# Tuning an antibody against an Aeribacillus SCP2 domain

The target is an SCP2 domain-containing protein from Aeribacillus, possibly one domain of a longer chain. Its site combines helices and loops, mixing charged, polar and hydrophobic side chains.

Target sequence: MFDFLLEKANDHHFLKPLFPARPMFIAFEFGQSIYCYQLDLEGLRRVDGNIESIDVKIIGNEEQMEELITGQLKLQQLMKLKAVKVEGRFRDILRLESVLSLLA

Starting antibody Fv: VH: EVQLVQSGAEVKKPGSSVKVSCKASGGDSSLRSISWVRQAPGQGLEWMGVIFASYGLTNYAQKFQGRVTITADESTSTAYMELSSLRSEDTAVYYCARKEPGRRGYVFGYWGQGTLVTVSS VL: NFMLTQPHSVSESPGKTVTISCTRSSGSISSNYYQWYQQRPGSAPTTVIYENKYRPSGVPDRFSGSIDSSSNSASLTISGLKTEDEADYYCQSAKGFNSHVVFGGGTKLTVL

Folding the sequences together gives this model.
């Protein structure tokens, strides 16, 4: 599921202006699993779940994560449907949504 | 392995409506997202719309907006497509198809057998 | 927003190679993923290529797919043509949001 996100984010040079200078840490949580990623100027990569500070956390189920990652539905649509819960600063959520939208 | 089984062929008069069912059974029988695709005799595949069954959220091709209604019943794992104000050019085989989970692309991994709808006087 | 254009028909001899094109009308070919379906008369379509280049289990490796940015197209290539490959072939993509699906017009492959 998230392997496709890594491939697209790192292969699409037009996304680089959206990549933050300071690392942004992202967590996707569904079921009993948590998947953590780091986004910075060098791209997106998976990181250990022992990260002390998460900038954006998205909580949902496997179907909802697939809909988001594949671009079937936008993050804001899933939030309006109450399908996912999102925690983080507004600017970080907007940056993540912009990246996910261009990957779709 | 999941299978999509559709209702039987129908003969309809112009101006009437048709409702075709699509039941998911076997394996993971959840509907997830179900599309309806039709094929007129000797013609290509034409996408009509999709339902995201968990939310009842639909998106219709512009050509069918106002005439098509797609619904789902999660308790029976069944999706429905209703087409109203039928005309002779609506004569076609109607397919349901489900997105294959775990794919990045919007891949139709599962198709129903098709339902022939004939619109004639 | 975009259309996918395929040749109406192609033909080639057994053992030869054929390529079926799928040209995107607007926007970049690389913005989306492309599927190819085979359909025989009286049957539902079946997937022969997904996500530009991958084969489902059971599809022979003589079926291959690619995309090309310079022609803004996806392609299905069938090498070592067999008479059983005679069918209609459709390319398909989806616009990301709300899963708006686009099919190509279809290509009738004749194996002579």
């Amino acid at each position: 599921m998230f392997d496709f996100l890594l491939e697209k984010a790192n292969d699409h040079h037009f996304l680089k202006p959206l990549f933050p200078a300071r690392p942004m840490f992202i967590a996707f949580e569904f079921g009993q699993s948590i998947y953590c990623y780091q986004l910075d100027l060098e791209g997106l990569r998976r990181v250990d779940g022992n990260i002390e500070s998460i900038d954006v956390k998205i909580i949902g189920n496997e179907e909802q994560m697939e809909e988001l990652i594949t671009g079937q539905l936008k993050l804001q649509q899933l939030m309006k449907l109450k399908a996912v819960k999102v925690e983080g600063r507004f600017r970080d959520i907007l940056r993540l949504e912009s990246v996910l939208s261009l990957l779709a | 392995e999941v299978q999509l089984v559709q209702s039987g062929a129908e003969v309809k008069k112009p101006g009437s409506s048709v409702k075709v069912s699509c039941k998911a059974s076997g394996g993971d029988s959840s509907l997830r997202s179900i599309s309806w695709v039709r094929q007129a005799p000797g013609q290509g595949l034409e996408w009509m719309g999709v339902i995201f069954a968990s939310y009842g959220l639909t998106n219709y091709a512009q050509k069918f907006q106002g005439r098509v209604t797609i619904t789902a019943d999660e308790s029976t794992s069944t999706a429905y497509m209703e087409l109203s104000s039928l005309r002779s050019e609506d004569t076609a085989v109607y397919y349901c198809a489900r997105k294959e989970p775990g794919r990045r692309g919007y891949v139709f991994g599962y198709w129903g057998q098709g339902t022939l709808v004939t619109v004639s006087s | 927003n975009f259309m996918l254009t395929q040749p109406h028909s192609v033909s080639e001899s057994p053992g030869k190679t054929v390529t079926i094109s799928c040209t995107r009308s607007s926007g970049s070919i690389s913005s989306n993923y492309y599927q190819w379906y085979q359909q025989r008369p009286g049957s539902a379509p079946t997937t022969v290529i997904y996500e530009n280049k991958y084969r489902p289990s059971g599809v022979p490796d003589r079926f291959s797919g690619s995309i090309d940015s310079s022609s803004n197209s996806a392609s299905l290539t069938i090498s070592g043509l067999k008479t059983e490959d005679e069918a209609d072939y459709y390319c398909q993509s989806a616009k990301g949001f709300n899963s708006h699906v686009v099919f190509g017009g279809g290509t009738k492959l004749t194996v002579l």

Every structure and effect on binding described here comes from calculation, not experiment. Residues are numbered sequentially along each chain, not by an antibody scheme. Each mutant is made from and compared with the current lead, initially the starting antibody.

## 1. Heavy-chain R103L

Q: What does heavy-chain R103L do in CDR-H3?

A: The mutant is predicted to bind much more weakly. The arginine only grazes target Phe4, Glu66 and Thr70, yet with leucine the complex cannot be modelled reliably. Losing positive charge near Glu66 may contribute.

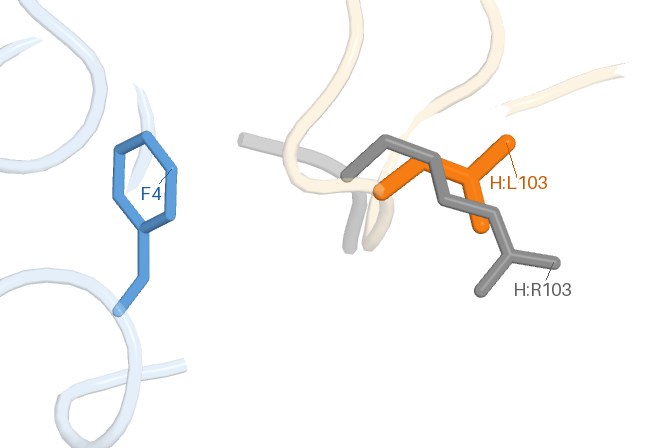
Heavy-chain R103L beside target Phe4, with the old side chain gray, the new one orange and the target blue. These views use one predicted model apiece and draw its polar contacts as dashes; only those that persist from model to model count as bonds in the text.

## 2. Heavy-chain S54V

Q: How does heavy-chain S54V fare in CDR-H2?

A: The calculation disfavors it. Serine hydrogen-bonds to target Glu63, whereas valine lacks a hydroxyl and finds no lasting partner. New light-chain contacts with target Phe4 and Gly71 apparently do not compensate.

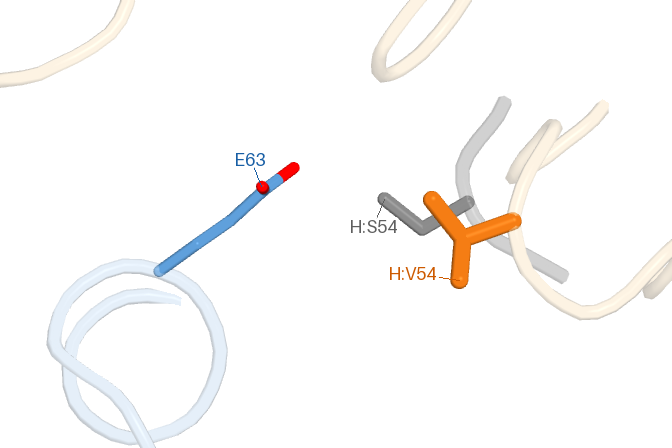
Heavy-chain S54V beside target Glu63.

## 3. Heavy-chain S33A + light-chain F97S+N98R

Q: What happens when heavy-chain S33A in CDR-H1 joins light-chain F97S+N98R in CDR-L3?

A: The predicted effect is negative. In the current lead, heavy-chain Ser33 brushes target Gln72, and light-chain Phe97 rests against target Lys74, Ser101 and Ala104. Light-chain Asn98 hydrogen-bonds to target Gln77 and, backbone to backbone, to Gln72. The mutant's placement is uncertain, and no single mutation can be blamed.

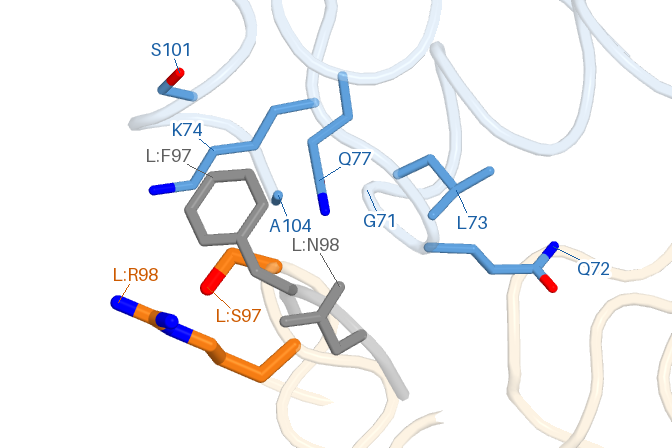
Light-chain F97S+N98R near target Gln72, Lys74 and Gln77.

## 4. Heavy-chain R104I

Q: What follows from heavy-chain R104I in CDR-H3?

A: Predicted binding is about unchanged, so arginine stays. Both side chains lie against target Phe4, and isoleucine also reaches Met1. Either seems able to supply nonpolar surface here.

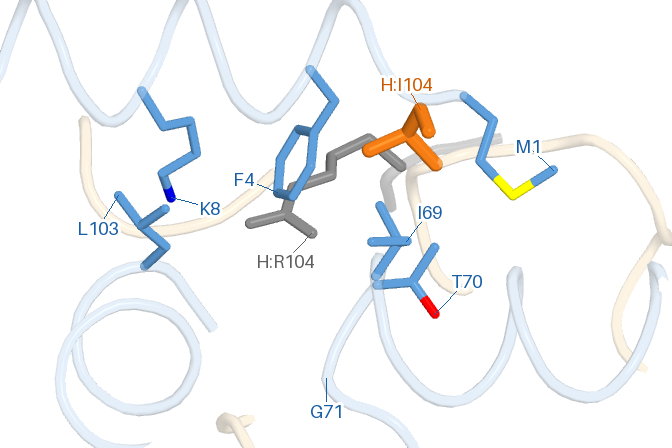
Heavy-chain R104I near target Met1, Phe4 and Lys8.

## 5. Heavy-chain Y55F

Q: How does heavy-chain Y55F, which removes a CDR-H2 hydroxyl, fare?

A: It is strongly disfavored by the calculation. Tyrosine hydrogen-bonds to target Glu67 while nestling against that residue, Leu73, Leu81 and Ala83. Phenylalanine keeps the ring but yields no dependable pose, suggesting that the hydroxyl anchors it.

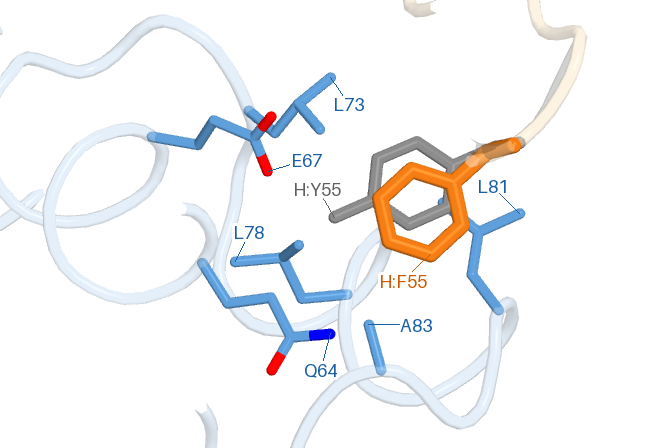
Heavy-chain Y55F, overlaid on the earlier design's pose, near target Glu67, Leu73, Leu81 and Ala83.

## 6. Light-chain E51R

Q: What does the CDR-L2 charge reversal light-chain E51R do?

A: Its predicted effect is strongly negative. The glutamate has no persistent target contact, and the mutant cannot be placed with confidence. The contacts do not explain this result.

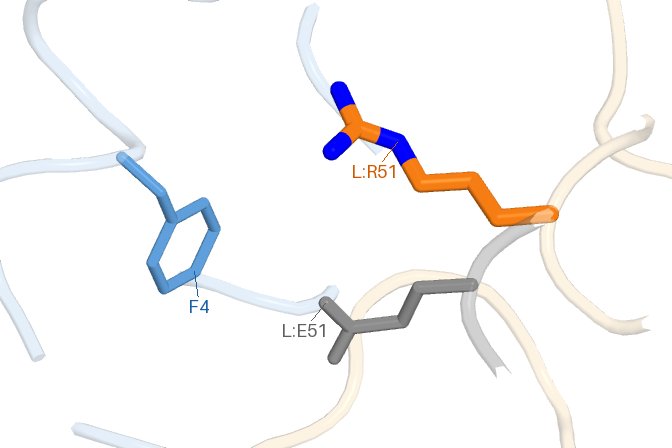
Light-chain E51R with target Phe4.

## 7. Heavy-chain K99R

Q: What comes of heavy-chain K99R in CDR-H3?

A: The mutant is predicted to bind more tightly and becomes the current lead. Like lysine, arginine forms a salt bridge with target Glu66 and touches Gln72. Hydrogen bonds appear between heavy-chain Arg103 and target Gln72, and between light-chain Tyr33 and target Lys8, while other Gln72 contacts disappear. Arginine's broader charged group may subtly reseat the interface.

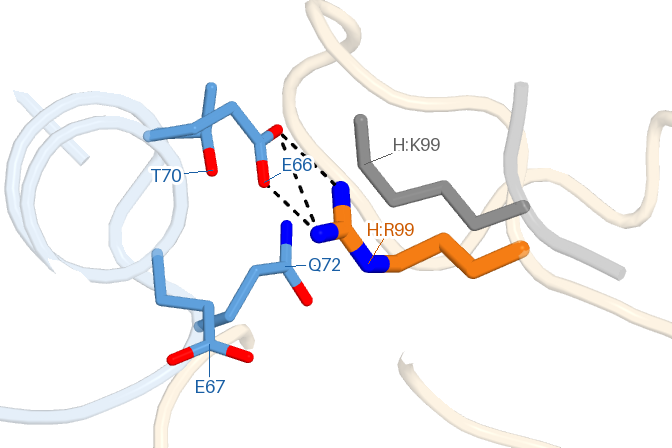
Heavy-chain K99R near target Glu66 and Gln72.

## 8. Heavy-chain R32H

Q: How does heavy-chain R32H in CDR-H1 compare?

A: Much weaker binding is predicted. Arginine lies against target Glu63. Histidine hydrogen-bonds to it, but heavy-chain Ser54 loses its own bond there, and the hydrogen bonds gained in mutant 7 vanish. A mostly neutral histidine may suit this acidic patch less well.

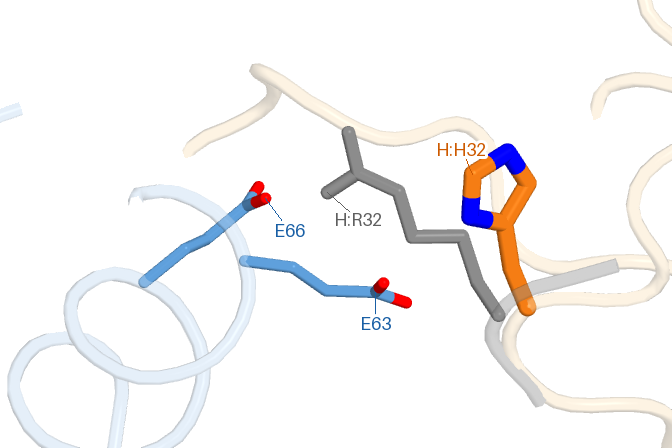
Heavy-chain R32H near target Glu63 and Glu66.

## 9. Light-chain F97S

Q: What does light-chain F97S do alone?

A: The predicted effect is roughly neutral, and phenylalanine stays. Serine keeps contact with target Lys74, trading Leu73 contact and a Gly71 backbone bond for a hydrogen bond to Gln77. Its CDR-L3 neighbours gain bonds to target Gln72, so polar contacts may offset the missing ring.

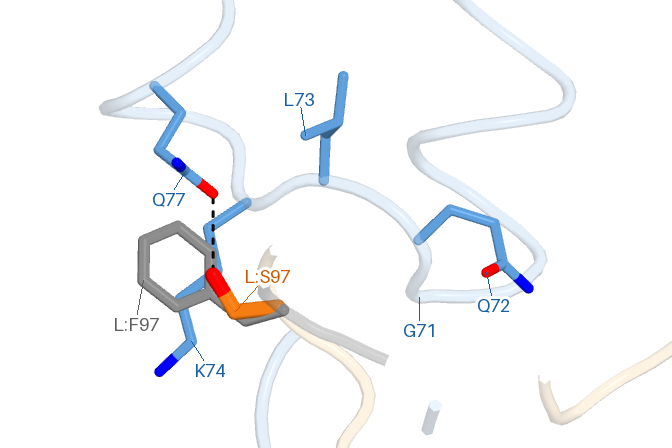
Light-chain F97S near target Gly71, Leu73, Lys74 and Gln77.

## 10. Heavy-chain L57W

Q: What happens with heavy-chain L57W in CDR-H2?

A: The calculation strongly disfavors it. Leucine lightly touches target Leu73 and Leu81. Tryptophan presses against Leu73, but light-chain Phe97 loses that contact, and the hydrogen bonds gained in mutant 7 disappear. The bulky ring probably shifts the surrounding fit.

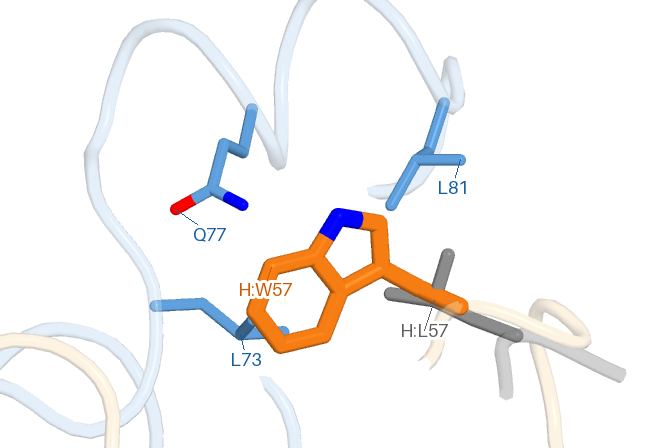
Heavy-chain L57W near target Leu73, Gln77 and Leu81.

## 11. Heavy-chain G102L + light-chain Y54K+A94G

Q: How does heavy-chain G102L fare together with light-chain Y54K+A94G?

A: The predicted effect is positive, and all three enter the current lead. In CDR-H3, leucine keeps glycine's backbone hydrogen bond to target Glu66 and adds packing against Met1 and Glu66. The light-chain positions, in CDR-L2 and CDR-L3, make no stable target contact before or after. Added packing is a plausible cause, but this mutant cannot separate the contributions.

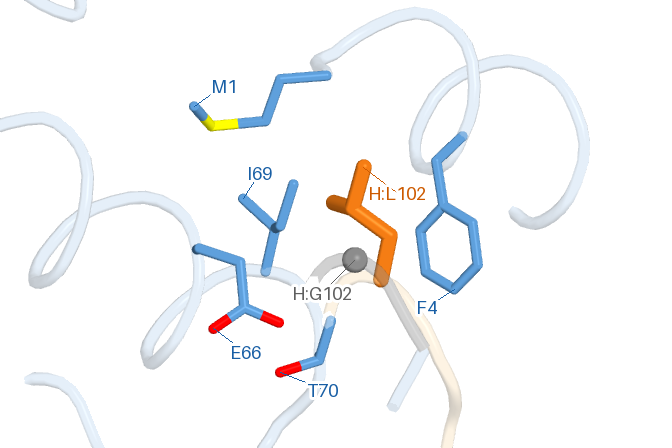
Heavy-chain G102L near target Met1 and Glu66.

## 12. Heavy-chain L102I

Q: What does the isomer swap heavy-chain L102I do?

A: The mutant is predicted to bind more weakly. Isoleucine preserves the contacts with target Glu66 but leans on Phe4 instead of Met1. Branching nearer the backbone may fit less comfortably.

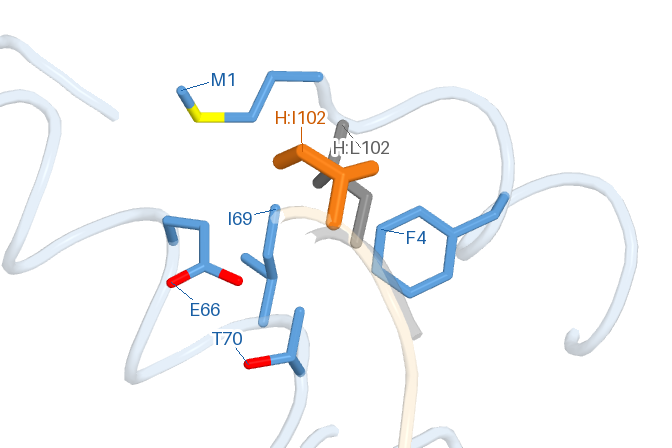
Heavy-chain L102I near target Met1, Phe4 and Glu66.

## 13. Heavy-chain R99K+L102G + light-chain K54Y

Q: What follows from the reversions heavy-chain R99K+L102G and light-chain K54Y?

A: The predicted effect is strongly negative. Heavy-chain Lys99 still touches target Gln72, but lacks arginine's hydrogen bond to it and salt bridge to Glu66. Heavy-chain Gly102 merely skims target Glu66 and Thr70, losing leucine's packing and backbone bond. Light-chain position 54 remains without a steady partner. A looser hold on Glu66 is a likely, shared cause.

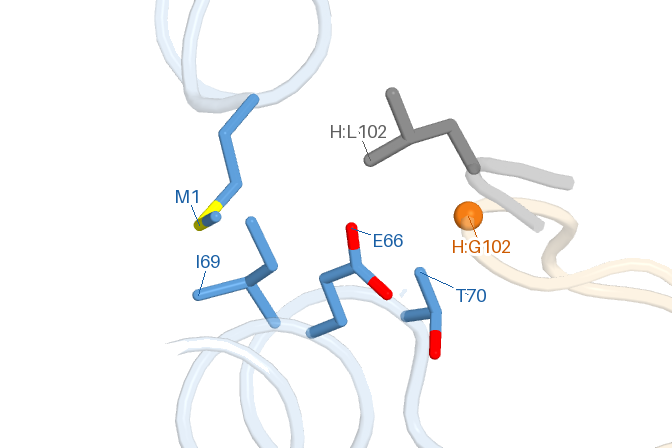
Heavy-chain L102G near target Met1, Glu66 and Thr70.

## 14. Heavy-chain P101H+L102H + light-chain Y33I

Q: How do heavy-chain P101H+L102H in CDR-H3 and light-chain Y33I in CDR-L1 fare together?

A: The combination is disfavored by the calculation. Heavy-chain His102 retains leucine's contacts, but His101 meets target Glu66 less closely than proline does. Light-chain Ile33 loses tyrosine's hydrogen bond to target Lys8, and heavy-chain Tyr106 leaves target Gln72. Any of these losses could contribute.

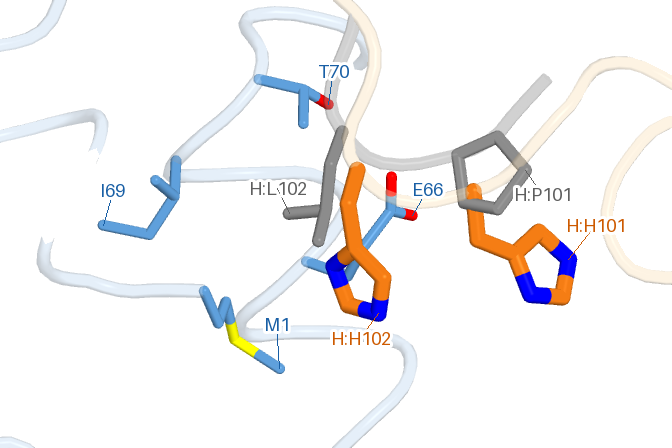
Heavy-chain P101H+L102H near target Met1 and Glu66.

## 15. Heavy-chain F52Y

Q: How does heavy-chain F52Y, which adds a CDR-H2 hydroxyl, fare?

A: It is predicted to bind more tightly and becomes the current lead. Phenylalanine contacts target Gln72 and Leu73. Tyrosine gives up Leu73 but stays against Gln72 and hydrogen-bonds to it, which plausibly explains the gain. Elsewhere, heavy-chain Arg104 gains a bond to the backbone of target Phe4, while heavy-chain Tyr106 loses contact with target Gln72.

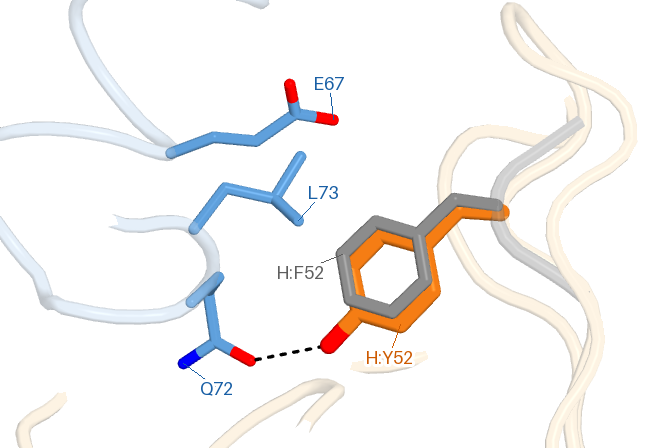
Heavy-chain F52Y near target Glu67, Gln72 and Leu73.

## The resulting design

Mutant 15 is the best overall and is predicted to bind much more tightly than the starting antibody. It carries heavy-chain F52Y+K99R+G102L and light-chain Y54K+A94G.

Final sequence: VH: EVQLVQSGAEVKKPGSSVKVSCKASGGDSSLRSISWVRQAPGQGLEWMGVIYASYGLTNYAQKFQGRVTITADESTSTAYMELSSLRSEDTAVYYCARREPLRRGYVFGYWGQGTLVTVSS VL: NFMLTQPHSVSESPGKTVTISCTRSSGSISSNYYQWYQQRPGSAPTTVIYENKKRPSGVPDRFSGSIDSSSNSASLTISGLKTEDEADYYCQSGKGFNSHVVFGGGTKLTVL

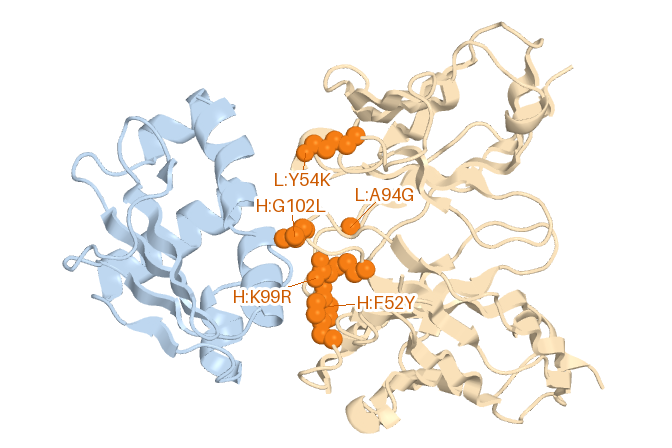
The whole final complex, with the target pale blue, the antibody pale orange and side chains that differ from the start as orange spheres.

## What this target wants

The predictions favor positive or hydrogen-bonding partners for the target's acidic helix: heavy-chain Arg32 and Ser54 at target Glu63, heavy-chain Arg99 at target Glu66, and heavy-chain Tyr55 at target Glu67. At heavy-chain positions 52 and 55, they prefer tyrosine to phenylalanine, probably because it combines packing with a hydrogen bond. At heavy-chain position 102, beside target Glu66, leucine is preferred to isoleucine.

In the final model, light-chain Tyr33, Lys54 and Asn98 add polar links to target Lys8, Glu7 and Gln77 respectively, though none is tested alone. Heavy-chain position 104 tolerates isoleucine, and light-chain position 97 tolerates serine.

The calculations argue against removing the hydroxyls of heavy-chain Ser54 and Tyr55, replacing heavy-chain Arg32 with histidine or Arg103 with leucine, enlarging heavy-chain Leu57 to tryptophan, and switching light-chain Glu51 to arginine. Even residues with little direct contact can matter greatly to predicted binding.